# Mutating an antibody against an archaeal JAB domain-containing protein

The target was a JAB domain-containing protein from Archaea: MRLNEFIDSVNAAANKFFLRVEILAKTENAVKIRINLSGNIFLQFYYNQESNTSNYVLVGWNRRLYGRDSVGGRWHRHPADNPDEHDTSKDGKREVSPDEFLEEALHVLKAQWK

The starting antibody Fv, with each chain numbered sequentially: VH: EVQLVESGGGLVQPGGSLRLSCVASGFNSDRSQINWVRQAPGKGLEWLSYIAVFDLVKYYADSVKGRFTISRDNAKNSMYLQMNSLRAEDTAVYYCVRMSRHPGSSKSWKLDNSWGQGTLVTVSS VL: DIVMTQSPLSLPVTPGEPASISCRSSQSLLNGGYNLLDWYLQKPGQSPQLLIYLASNRYSGVPDRFSGSGSGTDFTLKISRVEAEDVGVYYCMQGSSSHTFGQGTRLEIK

Predicted complex (target, then binder):
């Protein structure tokens, strides 16, 4: 995937929910994108087109609440009930798009929201 | 039939407060993007606020940020606009307006064509 | 907030003649291949009605004398032949970051 196509996919995903997107850093081959939800909660999307490496996180109160990434060569999930562990089950290993990750992250927040 | 009904407007002095209500029927307001919009007499439309993502995300126009607070009561299928520190320039008819998807798009939204009567807020000495 | 600037703000037109309304945004409205810019008409005593969505698409029931064009930051609404029923205030609205209306263009019959 080209870097601009990745940026477009994050923008399209955020727009479905009327969320604002901020590009934090961009190089020739990599981008880091943030979606602020509240003062303590944000989503962050990293993509490197050279290594085809992705890291998607939901962060709250300075902790990872949920994540999916391909760091280390294979996709894995950091599940909401134990974010420090690697979920390497079939669903945890599944490649996800930015749109799919955003929907999952919002579902995690909904389950925790009172 | 989808309906949104505004209420709570009235006459208030500068610096005063009012709470506007928006009651939804024919749809579930906790899953909808409903906006507050106002139109001052003889003036244009101004978007004010909406809630998104289970009440987690609240956006406000710069003109009302810090003075107005949007909230929702899902049990009553209602949305509210708490207006504090009111000014003369806040005099307007206030509407709550639902968003719908654009035709043929799954990723973008437009304001609905069906608006309620609105509720008049007059801020005057 | 994204600032939307319309020109002209007052547009007197002779019936049967064309009209053109400009809308400029302070930031690009192009997102995922779509220009997040809609045009509304508020006729006297009525709520706003959608005319053009995503810069160039006519909404259902809107006469083909209305057309929209533009991309990024500069957009235009055109009426090929103004009719008496076209009187009202025209607004552009961005949907890229929350929403913002332009100031409105009041179209009147000369």

All structures and binding effects described here were computed, not measured.

## Candidate 1

Heavy S105N and S106P changed CDR-H3 residues with no stable target contact, while light L36Q replaced a CDR-L1 leucine that grazed target N15. Predicted binding was essentially unchanged. None of the new residues engaged the target, and the starting design remained the baseline.

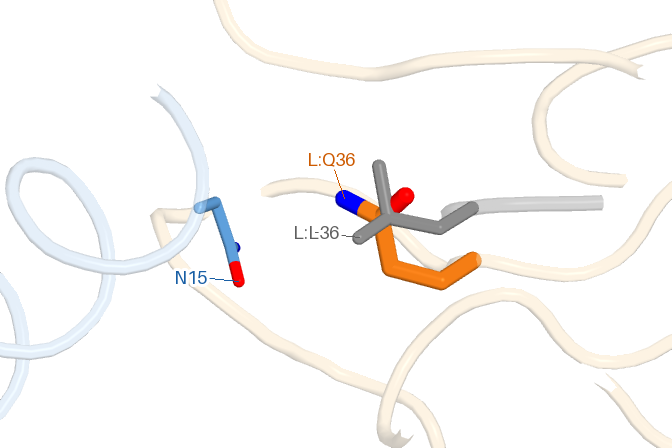
Light L36Q near target N15, with the old side chain gray, the new one orange and the target blue. Here and below, any dashes link polar atoms that lie close in one sampled model; the discussion ignores those that don't recur across predictions.

## Candidate 2

Light L36Q was paired with heavy Y50D (CDR-H2) and W109Y. Both original aromatics lay against target F18, and Y50 also hydrogen-bonded to its backbone. Predicted affinity decreased sharply, and the complex could not be modelled reliably. Stripping hydrophobic cover from F18 may have been responsible.

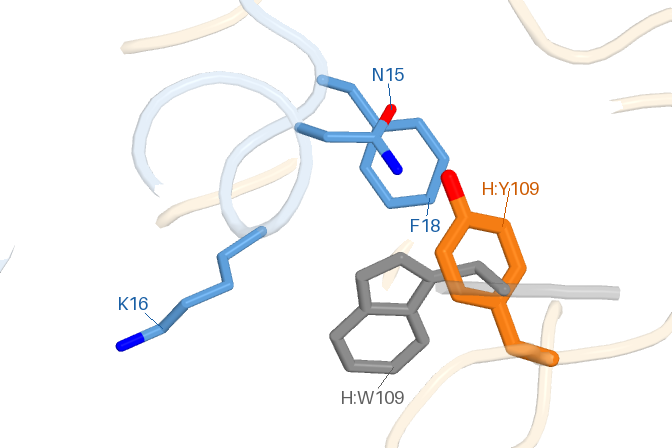
Heavy W109Y, laid onto the baseline pose, with target N15, K16 and F18.

## Candidate 3

Heavy P103I and light G32S altered CDR-H3 and CDR-L1 positions that lacked lasting contacts. The pair was predicted to bind better and became the baseline.

Light S32 only brushed target N11, V21 and I23, and heavy I103 stayed free, but the antibody shifted. Heavy Y50 left target F18, heavy D30 and R31 formed salt bridges with target K110 and E103, respectively, and R31 packed against target F17. Replacing proline and glycine may have reshaped the loops to allow these pairings.

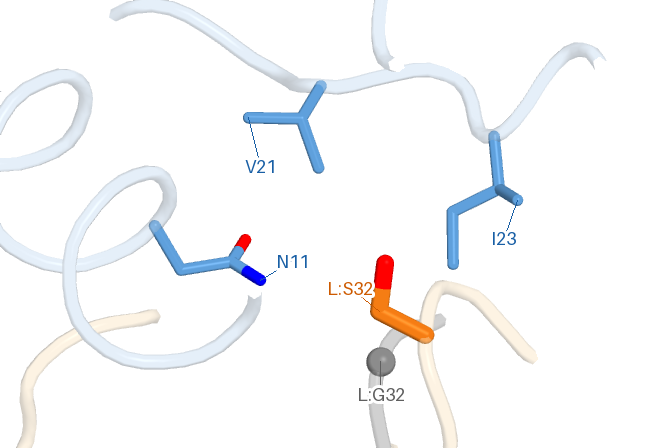
Light G32S with target N11, V21 and I23, the old binder laid onto the new pose.

## Candidate 4

Heavy A52L enlarged a CDR-H2 residue that skimmed target F17, and light Y34F removed the hydroxyl from a tyrosine just reaching target D8. Predicted binding was reduced. Heavy L52 met target L19, but light F34 made no stable contact and heavy S108 lost its backbone hydrogen bond to target N15. The added packing apparently did not offset the losses.

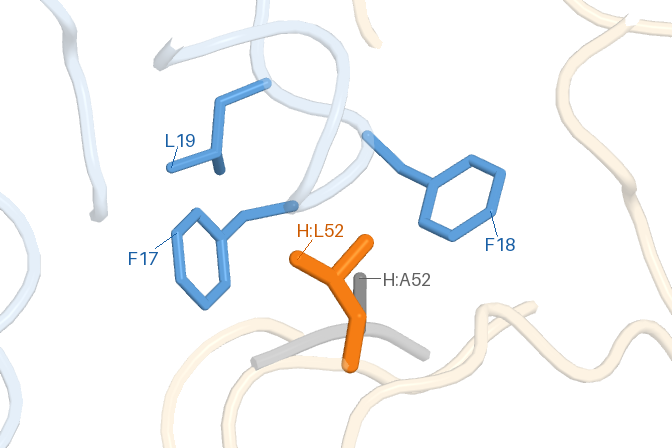
Heavy A52L beside target F17, F18 and L19.

## Candidate 5

Next came heavy Y50I, at a position now out of steady contact, and heavy S105H, where serine lightly touched target N15. The combination was expected to hurt badly, and no dependable pose emerged. Such faint original contacts did not explain the result.

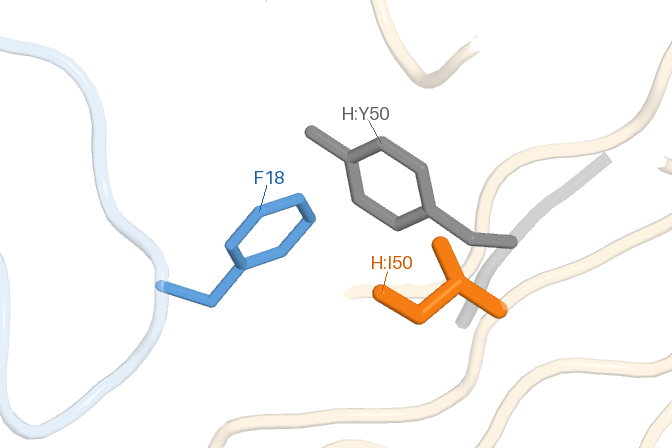
Heavy Y50I near target F18.

## Candidate 6

This candidate combined heavy Y59Q, M99I and W109V. Y59 had no persistent contact, M99 rested on target F18, and W109 spanned target N15, F18, L19 and R20 while hydrogen-bonding to the N15 backbone. It was predicted to bind far worse, with its placement uncertain. Valine was probably too short to replace the tryptophan's reach, though the other mutations may have contributed.

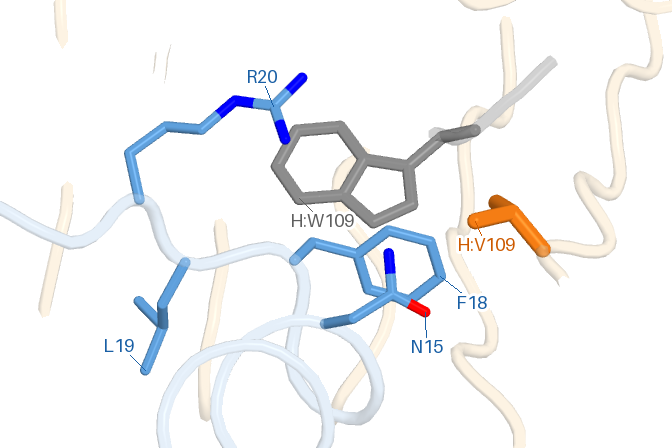
Heavy W109V, laid onto the baseline pose, with target N15, F18, L19 and R20.

## Candidate 7

Heavy S106T and light G95W (CDR-L3) changed residues whose backbones hydrogen-bonded to target N15 and R20, respectively; S106 also contacted target A12. Predicted affinity decreased steeply, leaving no trustworthy model. A tryptophan may not have fitted where glycine approached the target so closely.

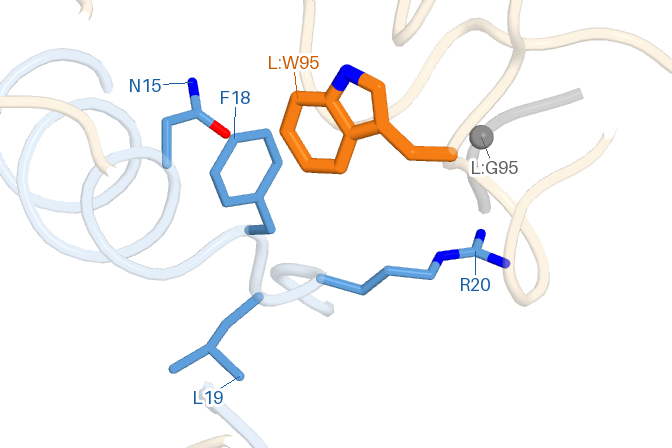
Light G95W with target N15, F18, L19 and R20.

## Candidate 8

Heavy M99R, S105T and S108T all fell in CDR-H3. M99 leaned on target F18, S105 grazed target N15, and S108 bonded to N15 through its backbone. The set was predicted to be about neutral, so the baseline stayed.

R99 kept the F18 contact, plausibly through its aliphatic stem. In a shifted pose, heavy S106 and T108 no longer bonded to N15, but heavy R101 bonded to its backbone, perhaps compensating.

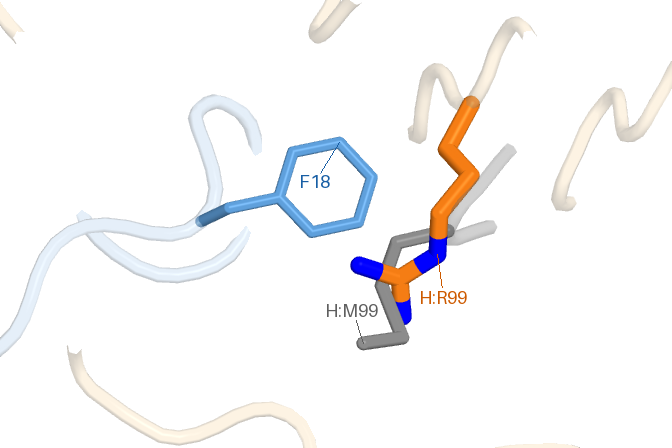
Heavy M99R against target F18.

## Candidate 9

Heavy S100D, at the edge of target F18, accompanied heavy S106L and light G95T, at the positions bonded to target N15 and R20. Predicted binding was greatly reduced. Both bonds vanished, and although light T95 reached F18, the antibody moved and heavy V53 lost target L19 and L106. This pose seemed to need small residues at heavy 106, light 95 or both.

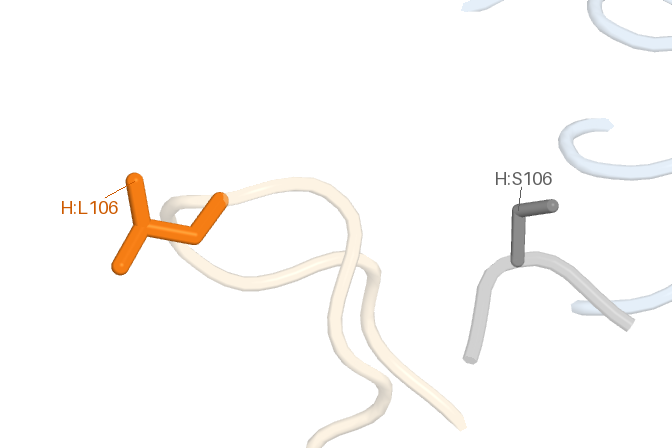
Heavy S106L, the old binder laid onto the new pose, with no target residue close enough to draw.

## Candidate 10

Heavy M99R returned with heavy W109L and light N31L. M99 contacted target F18, W109 covered target N15 and F18 through R20, and light N31 hydrogen-bonded to the target V21 backbone. Predicted affinity increased, making this the baseline.

R99 retained F18, L109 settled against target N15 and K16, and light L31 had no firm contact. As the pose shifted, heavy R101 bonded to the N15 backbone and heavy I103 reached K16. This repacking along the helix may have outweighed the lost bonds and the approach of heavy R31 to the like-charged K16.

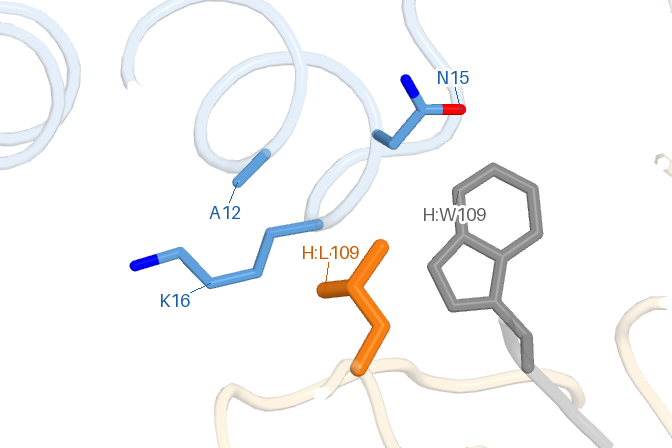
Heavy W109L with target A12, N15 and K16, the old binder laid onto the new pose.

## Candidate 11

Heavy L56Y changed a CDR-H2 leucine nestled against target L109 and W113, while heavy L109D put a charge on the residue facing target N15 and K16. Together they were predicted to be strongly deleterious. Y56 kept its partners, but D109 disengaged, and heavy R99 lost target F18 as the antibody moved. The likelier cause was the aspartate, a poor substitute for nonpolar packing even near a lysine.

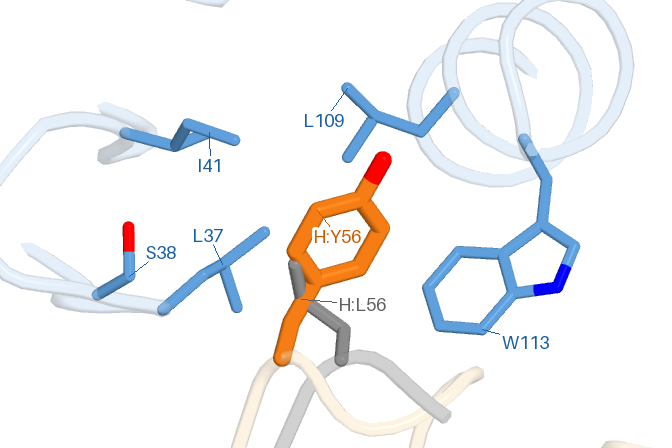
Heavy L56Y among target L37, S38, I41, L109 and W113.

## Candidate 12

Heavy L56Y was tried with heavy F54M and R101S. L56 contacted target L109 and W113, and F54 lay on target L106 and K110. R101 packed against target K16 and F18 and bonded to the N15 backbone. Predicted binding was severely reduced, with no reliable pose. Serine could hardly match arginine's reach, but the CDR-H2 mutations may also have mattered.

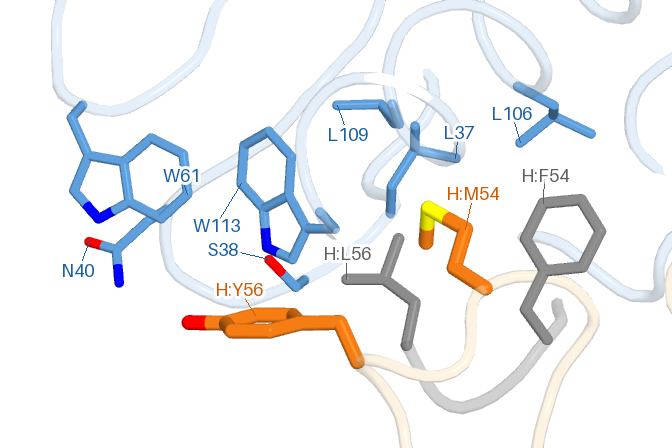
Heavy L56Y and F54M with target L37, S38, N40, W61, L106, L109 and W113.

## Candidate 13

Heavy S100G and R101P replaced the serine skimming target F18 and the arginine bridging target N15, K16 and F18. This variant was predicted to bind much worse and could not be placed with confidence. Losing R101 again was a plausible cause, as was distortion of the loop by glycine and proline.

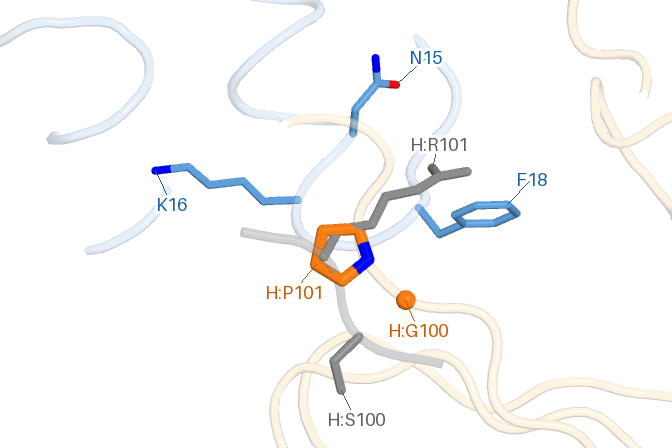
Heavy R101P and S100G near target N15, K16 and F18.

## Candidate 14

Heavy S100E and light L36Q altered residues that only brushed target F18 and N15, respectively. Predicted binding was improved, and both entered the baseline.

E100 remained peripheral, but Q36 hydrogen-bonded to N15, as did the light S32 backbone, and heavy I103 gained target D99. Glutamine had found no partner in candidate 1, so any benefit from its amide probably depended on the newer pose.

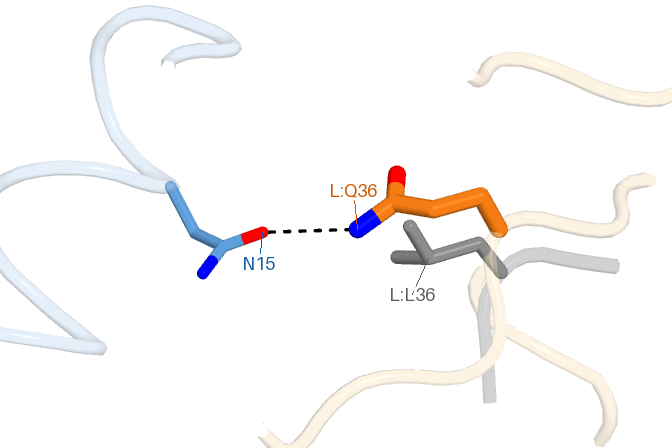
Light L36Q beside target N15.

## Candidate 15

Heavy L111E and light S96A changed residues at the fringes of target F18 and R20, respectively. The pair was predicted to be roughly neutral and was not kept. E111 made no stable contact and A96 still grazed R20, suggesting little had been at stake.

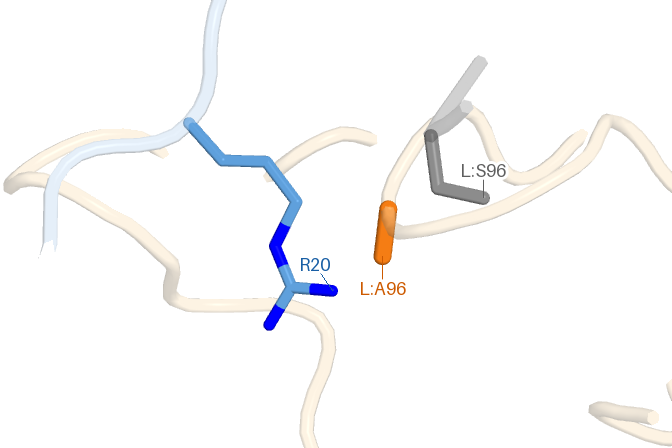
Light S96A near target R20.

## Candidate 16

Light S96A, again beside target R20, joined heavy A52L and S106P, both at positions now without steady contacts. Predicted binding was about unchanged, so the baseline held. L52 packed against target F18 and the A96 backbone bonded to R20, but heavy V53 lost target L19 and light S32 lost its bond to target N15. Gains and losses seemingly cancelled.

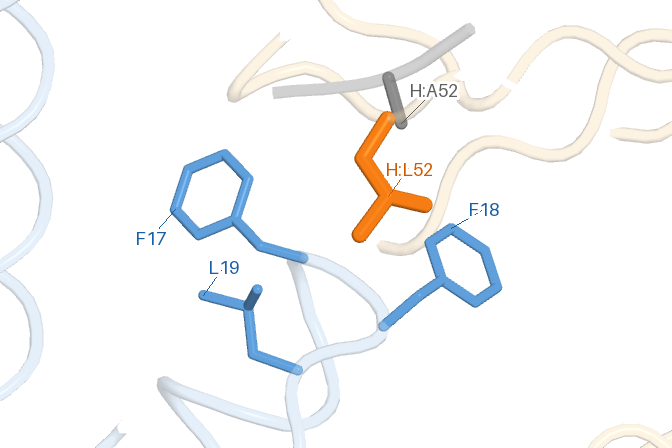
Heavy A52L with target F17, F18 and L19.

## What the target wants from a binder

Candidate 14 was the best design, predicted to bind far better than the start through a confidently modelled interface. It carried heavy M99R, S100E, P103I and W109L, plus light N31L, G32S and L36Q.

Its sequence: VH: EVQLVESGGGLVQPGGSLRLSCVASGFNSDRSQINWVRQAPGKGLEWLSYIAVFDLVKYYADSVKGRFTISRDNAKNSMYLQMNSLRAEDTAVYYCVRRERHIGSSKSLKLDNSWGQGTLVTVSS VL: DIVMTQSPLSLPVTPGEPASISCRSSQSLLLSGYNQLDWYLQKPGQSPQLLIYLASNRYSGVPDRFSGSGSGTDFTLKISRVEAEDVGVYYCMQGSSSHTFGQGTRLEIK

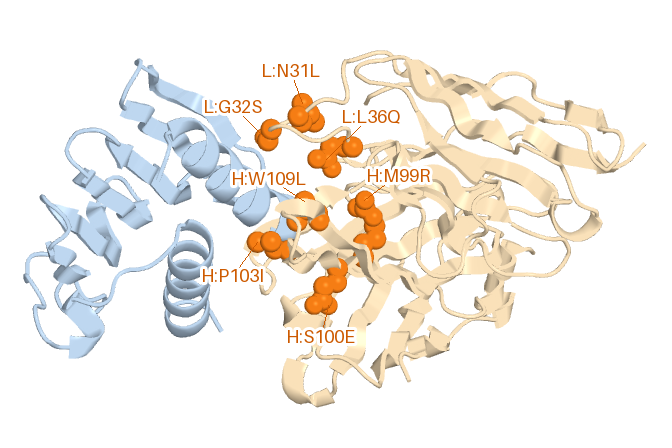
The final complex, with the target pale blue, the binder pale orange and mutated side chains as orange spheres.

Every candidate combined mutations, so individual contributions remained inferences. The predictions favored long side chains around target F18, supplied by heavy Q33, R99 and R101, and hydrogen-bonding partners for target N15, supplied by heavy R101 and light S32 and Q36. Aliphatic heavy I103 and L109 suited the helix around target K16, while light Y34 covered target N11, A12 and N15.

Hydrophobic heavy V53, F54 and L56 matched the patch at target L19, L106, L109 and W113. Alongside it, acidic heavy D30 and basic R31 complemented target K110 and E103.

The predictions disfavored combinations that replaced heavy R101 or Y50, put aspartate at heavy 109, or enlarged light G95.